The binder covers a patch of strands and loops, bordered by a helix, on a ChrR-like cupin domain-containing protein from Hyphomicrobiales. Hydrophobic side chains lie here among small polar residues, with acidic groups in the neighbouring loops. The binder is a 113-residue nanobody. All structures and binding effects described here come from computation rather than experiment.

Target sequence: MSTDMMSDILVKTTDLPWVPLAEGIDYRVLRTSAETGTWTVLLRAQAGSSFAKHRHLGPGEYFMVKGRMEYRAGSAVAGDYGYEPLDAVHEETNFTEYSELYFTNHGPVVFLDDDDNVTSILDHSVLTQLAAAHSSEAKTA

Starting nanobody: DVQLQASGGGSVQAGGSLRLSCVASQNLSIFDAVGWYRQVPGSQRERVALIFRGKGTYAGSVEGRFTISRDNAKNSIYLQMNNLKPEDSAVYYCRAFYFSGYWGQGTQVTVSS

In silico complex, binder last:
Amino acid sequence: MSTDMMSDILVKTTDLPWVPLAEGIDYRVLRTSAETGTWTVLLRAQAGSSFAKHRHLGPGEYFMVKGRMEYRAGSAVAGDYGYEPLDAVHEETNFTEYSELYFTNHGPVVFLDDDDNVTSILDHSVLTQLAAAHSSEAKTA
Amino acid sequence: DVQLQASGGGSVQAGGSLRLSCVASQNLSIFDAVGWYRQVPGSQRERVALIFRGKGTYAGSVEGRFTISRDNAKNSIYLQMNNLKPEDSAVYYCRAFYFSGYWGQGTQVTVSS
Repeated sequence: MSTDMMSDILVKTTDLPWVPLAEGIDYRVLRTSAETGTWTVLLRAQAGSSFAKHRHLGPGEYFMVKGRMEYRAGSAVAGDYGYEPLDAVHEETNFTEYSELYFTNHGPVVFLDDDDNVTSILDHSVLTQLAAAHSSEAKTA
Repeated sequence: DVQLQASGGGSVQAGGSLRLSCVASQNLSIFDAVGWYRQVPGSQRERVALIFRGKGTYAGSVEGRFTISRDNAKNSIYLQMNNLKPEDSAVYYCRAFYFSGYWGQGTQVTVSS
């Protein structure tokens, strides 16, 4: 494409909506890629909130900005980095303090019930739709 | 905040039928999955039926006898229970999934021999 250099992006994160995803957990969607299936968010979590059981259908990476996240790899606090491999299953991830983290996933996260039935899929497409819905309208929040 | 209100429980003789209903406080269409679970005292809640993106699945013990459905226009989830057996006696809970699972209040079903 003659006019298309590889475009840098700059995201003013304070301009982005917080998209509610679970009780006490919101995302700011920084980037999604239909080409690779990658999605990158800022996550905030209230103390006492948790993510339900889920499986990674692509690896995930996070960097803790503040707070405390408890999961199978241990206790992650400010300054910690974590890598979540392909096909990892996490029973429950708990936030014991108000937390903020940067989170990139290279594929879908599927949510599971106690019998391992798929109950939700979180992927680049869903996040693109949710971000658009929250940007164009305040009444849904 | 998701609120789910289940109803339709009661007492019935073995071989009878009941229809459970569950009304959601929010637009039901946002939930990829909705389901019914049940619990007897001293046991964990078990899945009875689940709809995920239009596909229904059932516990083996209820397959062919129970039918789950959803009506997004009425924000409602239903469980039609036919040919009820005493072992179907339990508290029944509806559940809706928007990444996290949200529980309704329970409704008691009692099936007499």

Each mutant is built on and compared with the reference, the best design up to that point. Substitutions are always in the binder.

On this prediction, F99D/S100Q would make binding much weaker. In the reference, F99 of CDR3 rests against target L21, F111, S120 and L122 and makes a backbone hydrogen bond to S120, while S100 grazes target L21 and A22. The mutant cannot be placed reliably. A carboxylate probably suits this oily patch poorly, though the substitutions are not tested separately.

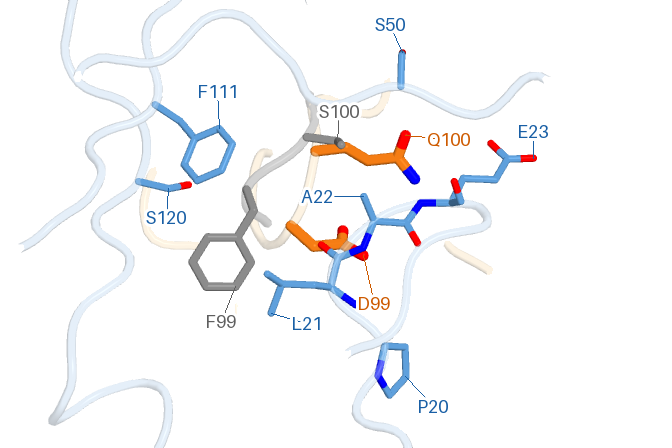
F99D/S100Q is overlaid on the reference pose, with old side chains gray, new ones orange and target residues, including L21, A22, F111 and S120, blue. Each close-up shows one of several predicted models, with close polar atoms joined by dashes; only those that persist from model to model count as bonds in the text.

Predicted affinity after F52T/F99Q/S100N stands far below that of the reference. F52 in CDR2 normally covers target V118, T119 and I121, so this mutant trades both that ring and F99 for polar groups. No dependable binding mode emerges, plausibly for lack of hydrophobic contact.

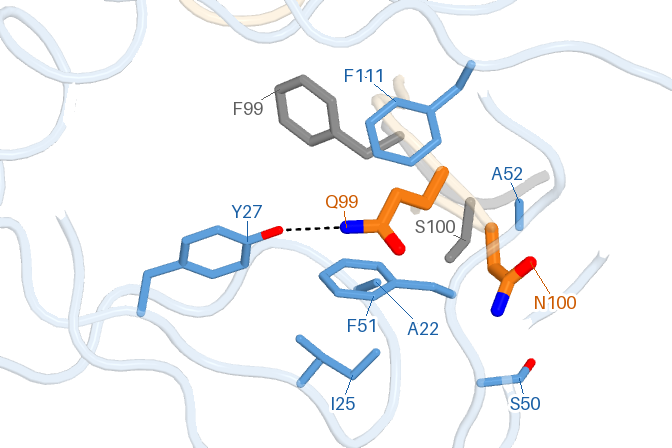
F99Q and S100N are shown with target A22, I25, F51 and F111.

The Y98Q/F99L change sharply decreases the binder's computed affinity. Y98 in CDR3 only skims target P20, L21, S120 and L130, making the loss of the more engaged F99 ring the likelier cause. The mutant's position is too uncertain to confirm this.

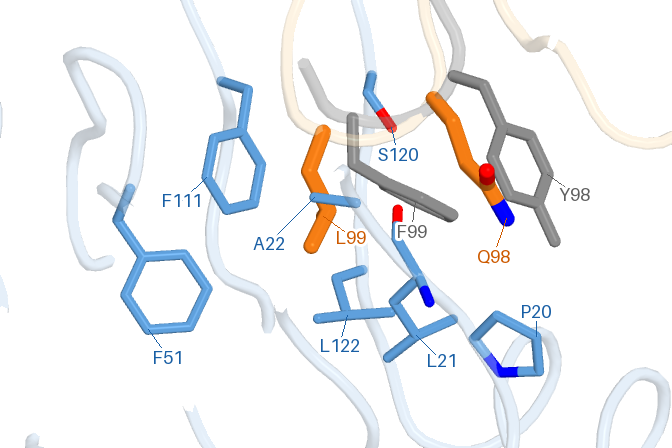
Y98Q/F99L is shown with target P20, L21, F111 and L122.

Set against the reference, D32N is predicted to bind worse. D32 in CDR1 lies against target S120, and the amide keeps that contact and adds a hydrogen bond. Binder Y98 also gains contact with target L21 and a hydrogen bond to the P20 backbone. However, F99 loses its backbone hydrogen bond to target S120, which may outweigh these gains.

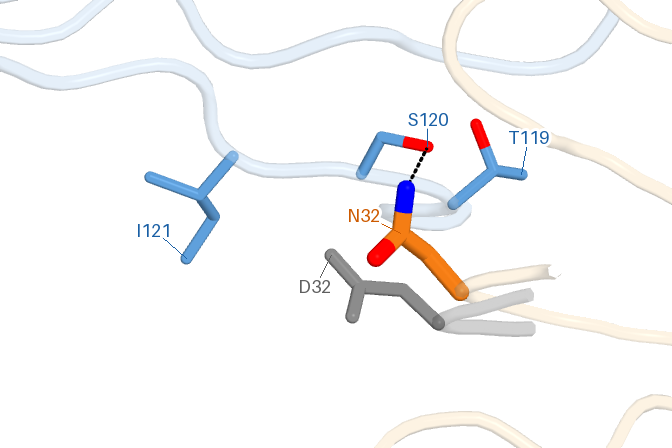
D32N is shown with target T119, S120 and I121.

Expected affinity for Y98F/F99L/S100G is compromised. Leucine again replaces the ring that meets target L21, F111 and L122, and no trustworthy pose results. Glycine may also loosen CDR3. The drop is smaller than for Y98Q/F99L, for reasons the contacts do not reveal.

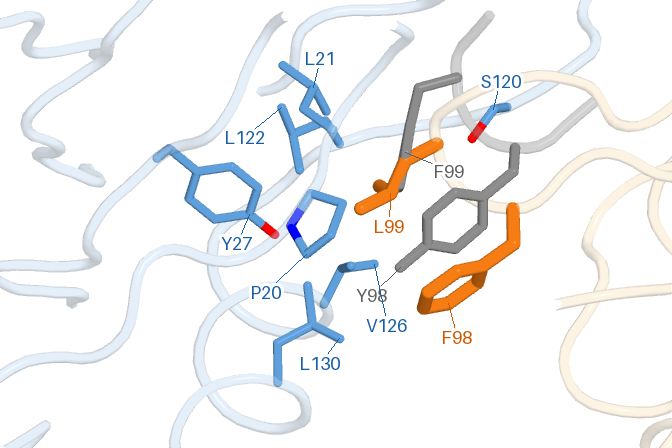
Y98F and F99L are shown with target L21, S120, L122 and L130.

As modelled, F52H would make binding much weaker. This substitution alone leaves the nanobody without a settled position. Histidine is flat like phenylalanine but smaller and more polar, and presumably a poor partner for target V118 and I121.

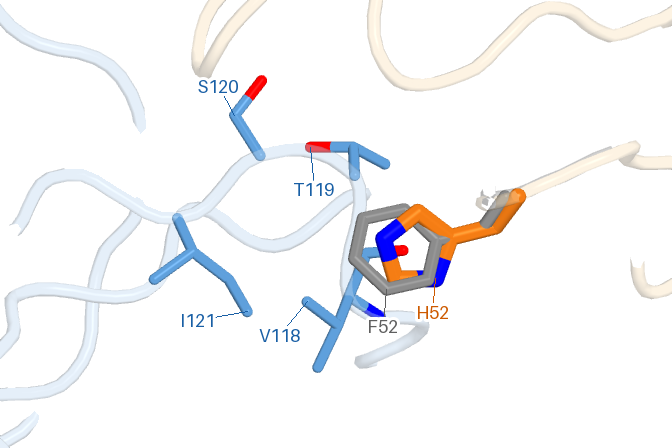
F52H is overlaid on the reference pose beside target V118, T119 and I121.

Computed affinity after L28I/D32H/S100Q stands above that of the reference. H32 keeps the contact with target S120 and adds a hydrogen bond to it. Q100 reaches further than serine, lying along target A22 and E23 and hydrogen bonding to the E23 backbone. Binder R47 gains a backbone hydrogen bond to target D115, while position 28 makes no lasting contact before or after. H32 and Q100 are the likely contributors, although neither is isolated. All three substitutions carry forward.

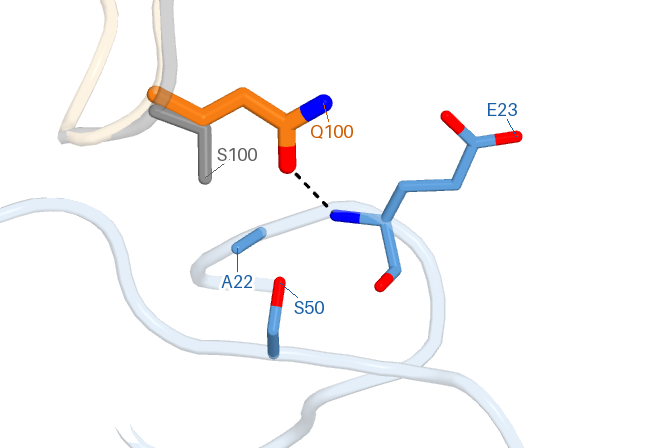
S100Q is shown with target A22, E23 and S50.

Within this new reference, F52L greatly decreases predicted affinity. The fit against target V118, T119 and I121 gives way to an uncertain placement. Together with F52H, this suggests that the site needs a side chain that is both broad and nonpolar.

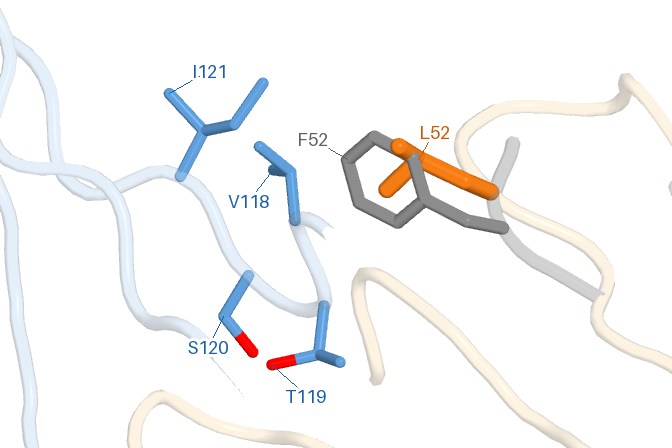
F52L is shown with target V118, T119 and I121.

Compared with the reference, T57N is predicted to bind better. T57 in CDR2 has no persistent contact, whereas asparagine just reaches target N117. Two amides are compatible neighbours, but so light a touch hardly explains the gain. T57N is kept.

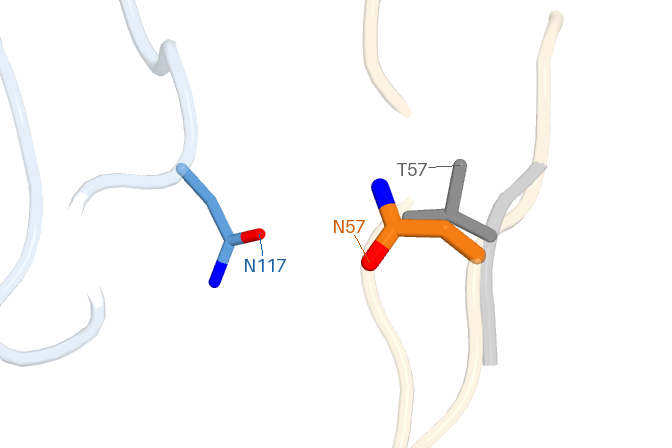
T57N is shown with target N117.

Modelled affinity for F99W is compromised. Tryptophan stays against target L21, F111, S120, L122 and V126, gaining I121 and losing L130. The backbone hydrogen bond to target S120 passes from position 99 to Y98. Binder F52 gains contact with that serine, but H32 loses its hydrogen bond to it. The larger ring seems to fit only by disturbing its neighbours.

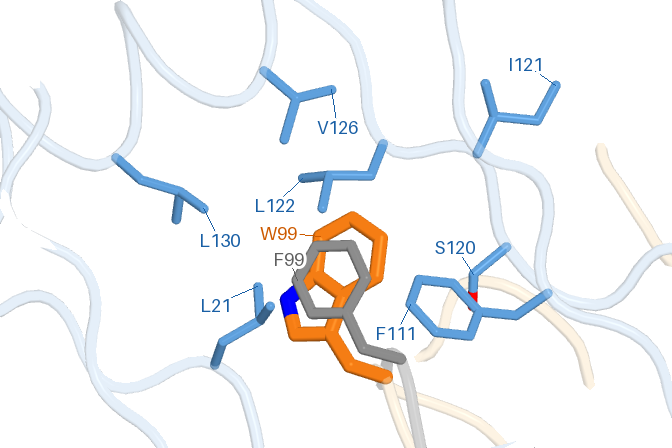
F99W is shown with target L21, F111, L122 and V126.

On this prediction, F97Y would make binding far weaker. Either ring at this CDR3 position sits against target T119, and the only contact lost is between binder Q100 and target E23. That does not account for so large a drop. One possibility is that the added hydroxyl is costly to bury.

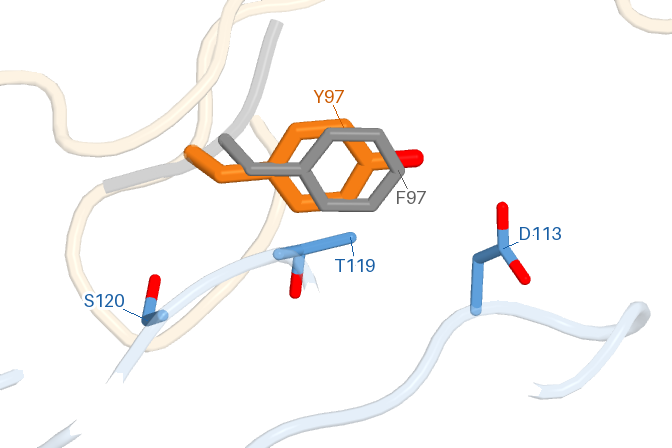
F97Y is shown with target D113, T119 and S120.

Expected affinity after F52M/F97T/Q100D falls far below that of the reference. The rings at 52 and 97, which both meet target T119, are removed, and an acid replaces the glutamine beside target E23. Lost packing and charge repulsion could each contribute, but there is no reliable pose to tell them apart.

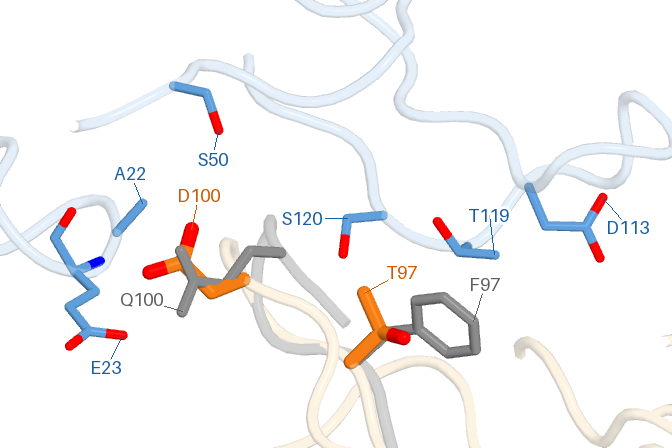
F97T and Q100D are overlaid on the reference pose near target A22, E23, D113 and T119.

The R53T/N57P change strongly decreases computed affinity. These CDR2 residues make only glancing contact in the reference, R53 with target I121 and N57 with target N117, yet the mutant has no well-defined placement. Proline might distort the backbone that supports F52, although losing the arginine may matter too.

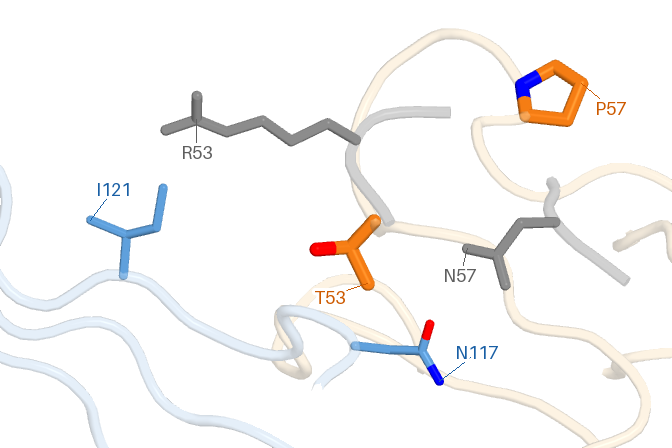
R53T/N57P is overlaid on the reference pose beside target N117 and I121.

Against the reference, Y98T/G101S comes out better in predicted binding. Y98 only brushes target L21, S120 and L130, whereas T98 makes a backbone hydrogen bond to S120. F99 gives up its own bond to that serine, along with its contact with target L130. S101 lightly meets target A52, where glycine had no stable contact. Elsewhere, binder R95 forms a salt bridge with target D114 and binder L50 reaches target T119, while binder D1 comes close to the like charge of target E23. The gain may reflect a resettling of CDR3, and cannot be assigned to either substitution alone. Both are kept.

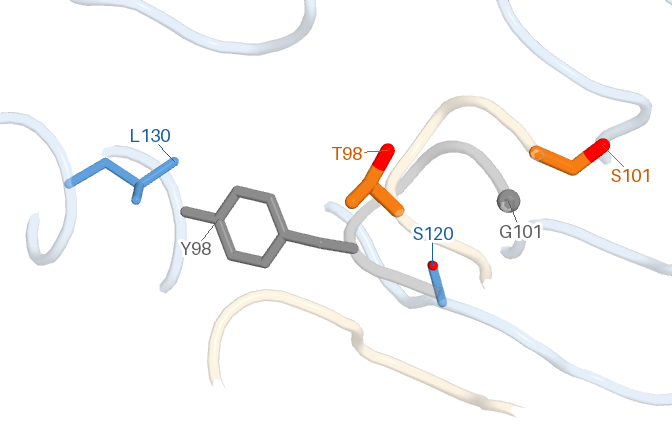
Y98T/G101S is shown with target S120 and L130.

Expected affinity for F52L/R53Y/R95K is severely compromised. In the reference, F52 covers target V118, T119 and I121, R53 grazes I121, and R95 in CDR3 forms the salt bridge with target D114. The mutant cannot be positioned with any certainty. F52L was very damaging on its own and is probably enough to explain the drop, which leaves open whether tyrosine suits position 53 and whether lysine could keep the salt bridge.

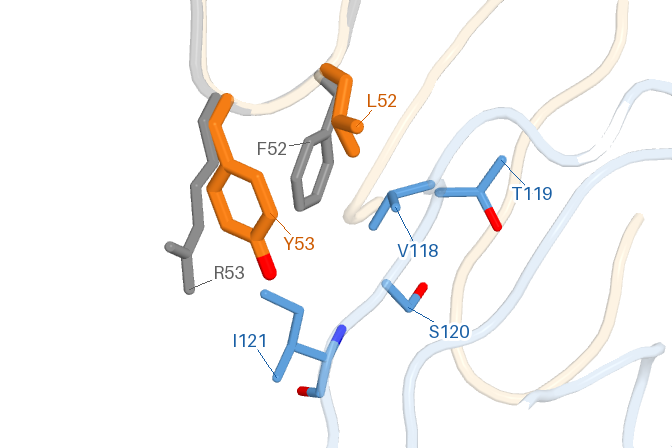
F52L and R53Y are overlaid on the reference pose beside target V118, T119, S120 and I121.

The best design overall is L28I/D32H/T57N/Y98T/S100Q/G101S. It has a confidently modelled interface and is predicted to bind far better than the starting nanobody.

Final nanobody: DVQLQASGGGSVQAGGSLRLSCVASQNISIFHAVGWYRQVPGSQRERVALIFRGKGNYAGSVEGRFTISRDNAKNSIYLQMNNLKPEDSAVYYCRAFTFQSYWGQGTQVTVSS

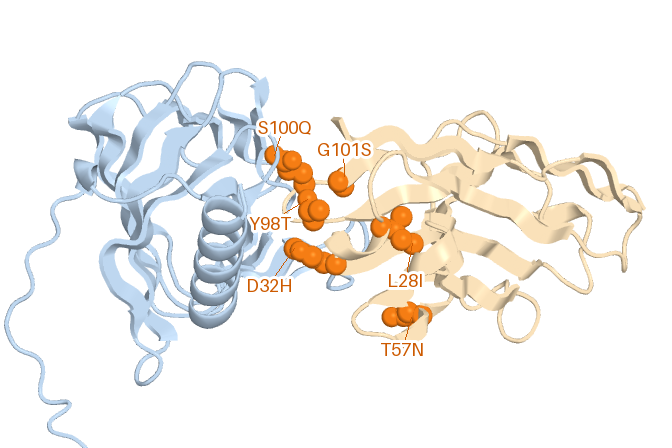
The whole final complex is shown with the target pale blue, the binder pale orange and side chains that differ from the start as orange spheres.

For this target, the predictions favor an interface carried by phenylalanines: binder F52 over target V118, T119 and I121, F97 against D113 and T119, and F99 among L21, F51, F111 and L122. Around them, they favor polar side chains with a partner in reach. Binder H32 hydrogen bonds to target S120 and Q100 to the backbone of E23 and S50, while binder Y37 and R95 engage the acidic target residues D113 and D114. Small polar residues at binder positions 57, 98 and 101 accompany better predicted binding, the last two tested only as a pair, and the favored arrangement retains a backbone hydrogen bond from CDR3 to target S120.

The substitutions to avoid are chiefly those that replace the phenylalanines. Even close relatives lower predicted affinity: histidine or leucine at 52, tyrosine at 97 and tryptophan at 99. D32N and the R53T/N57P pair are also disfavored.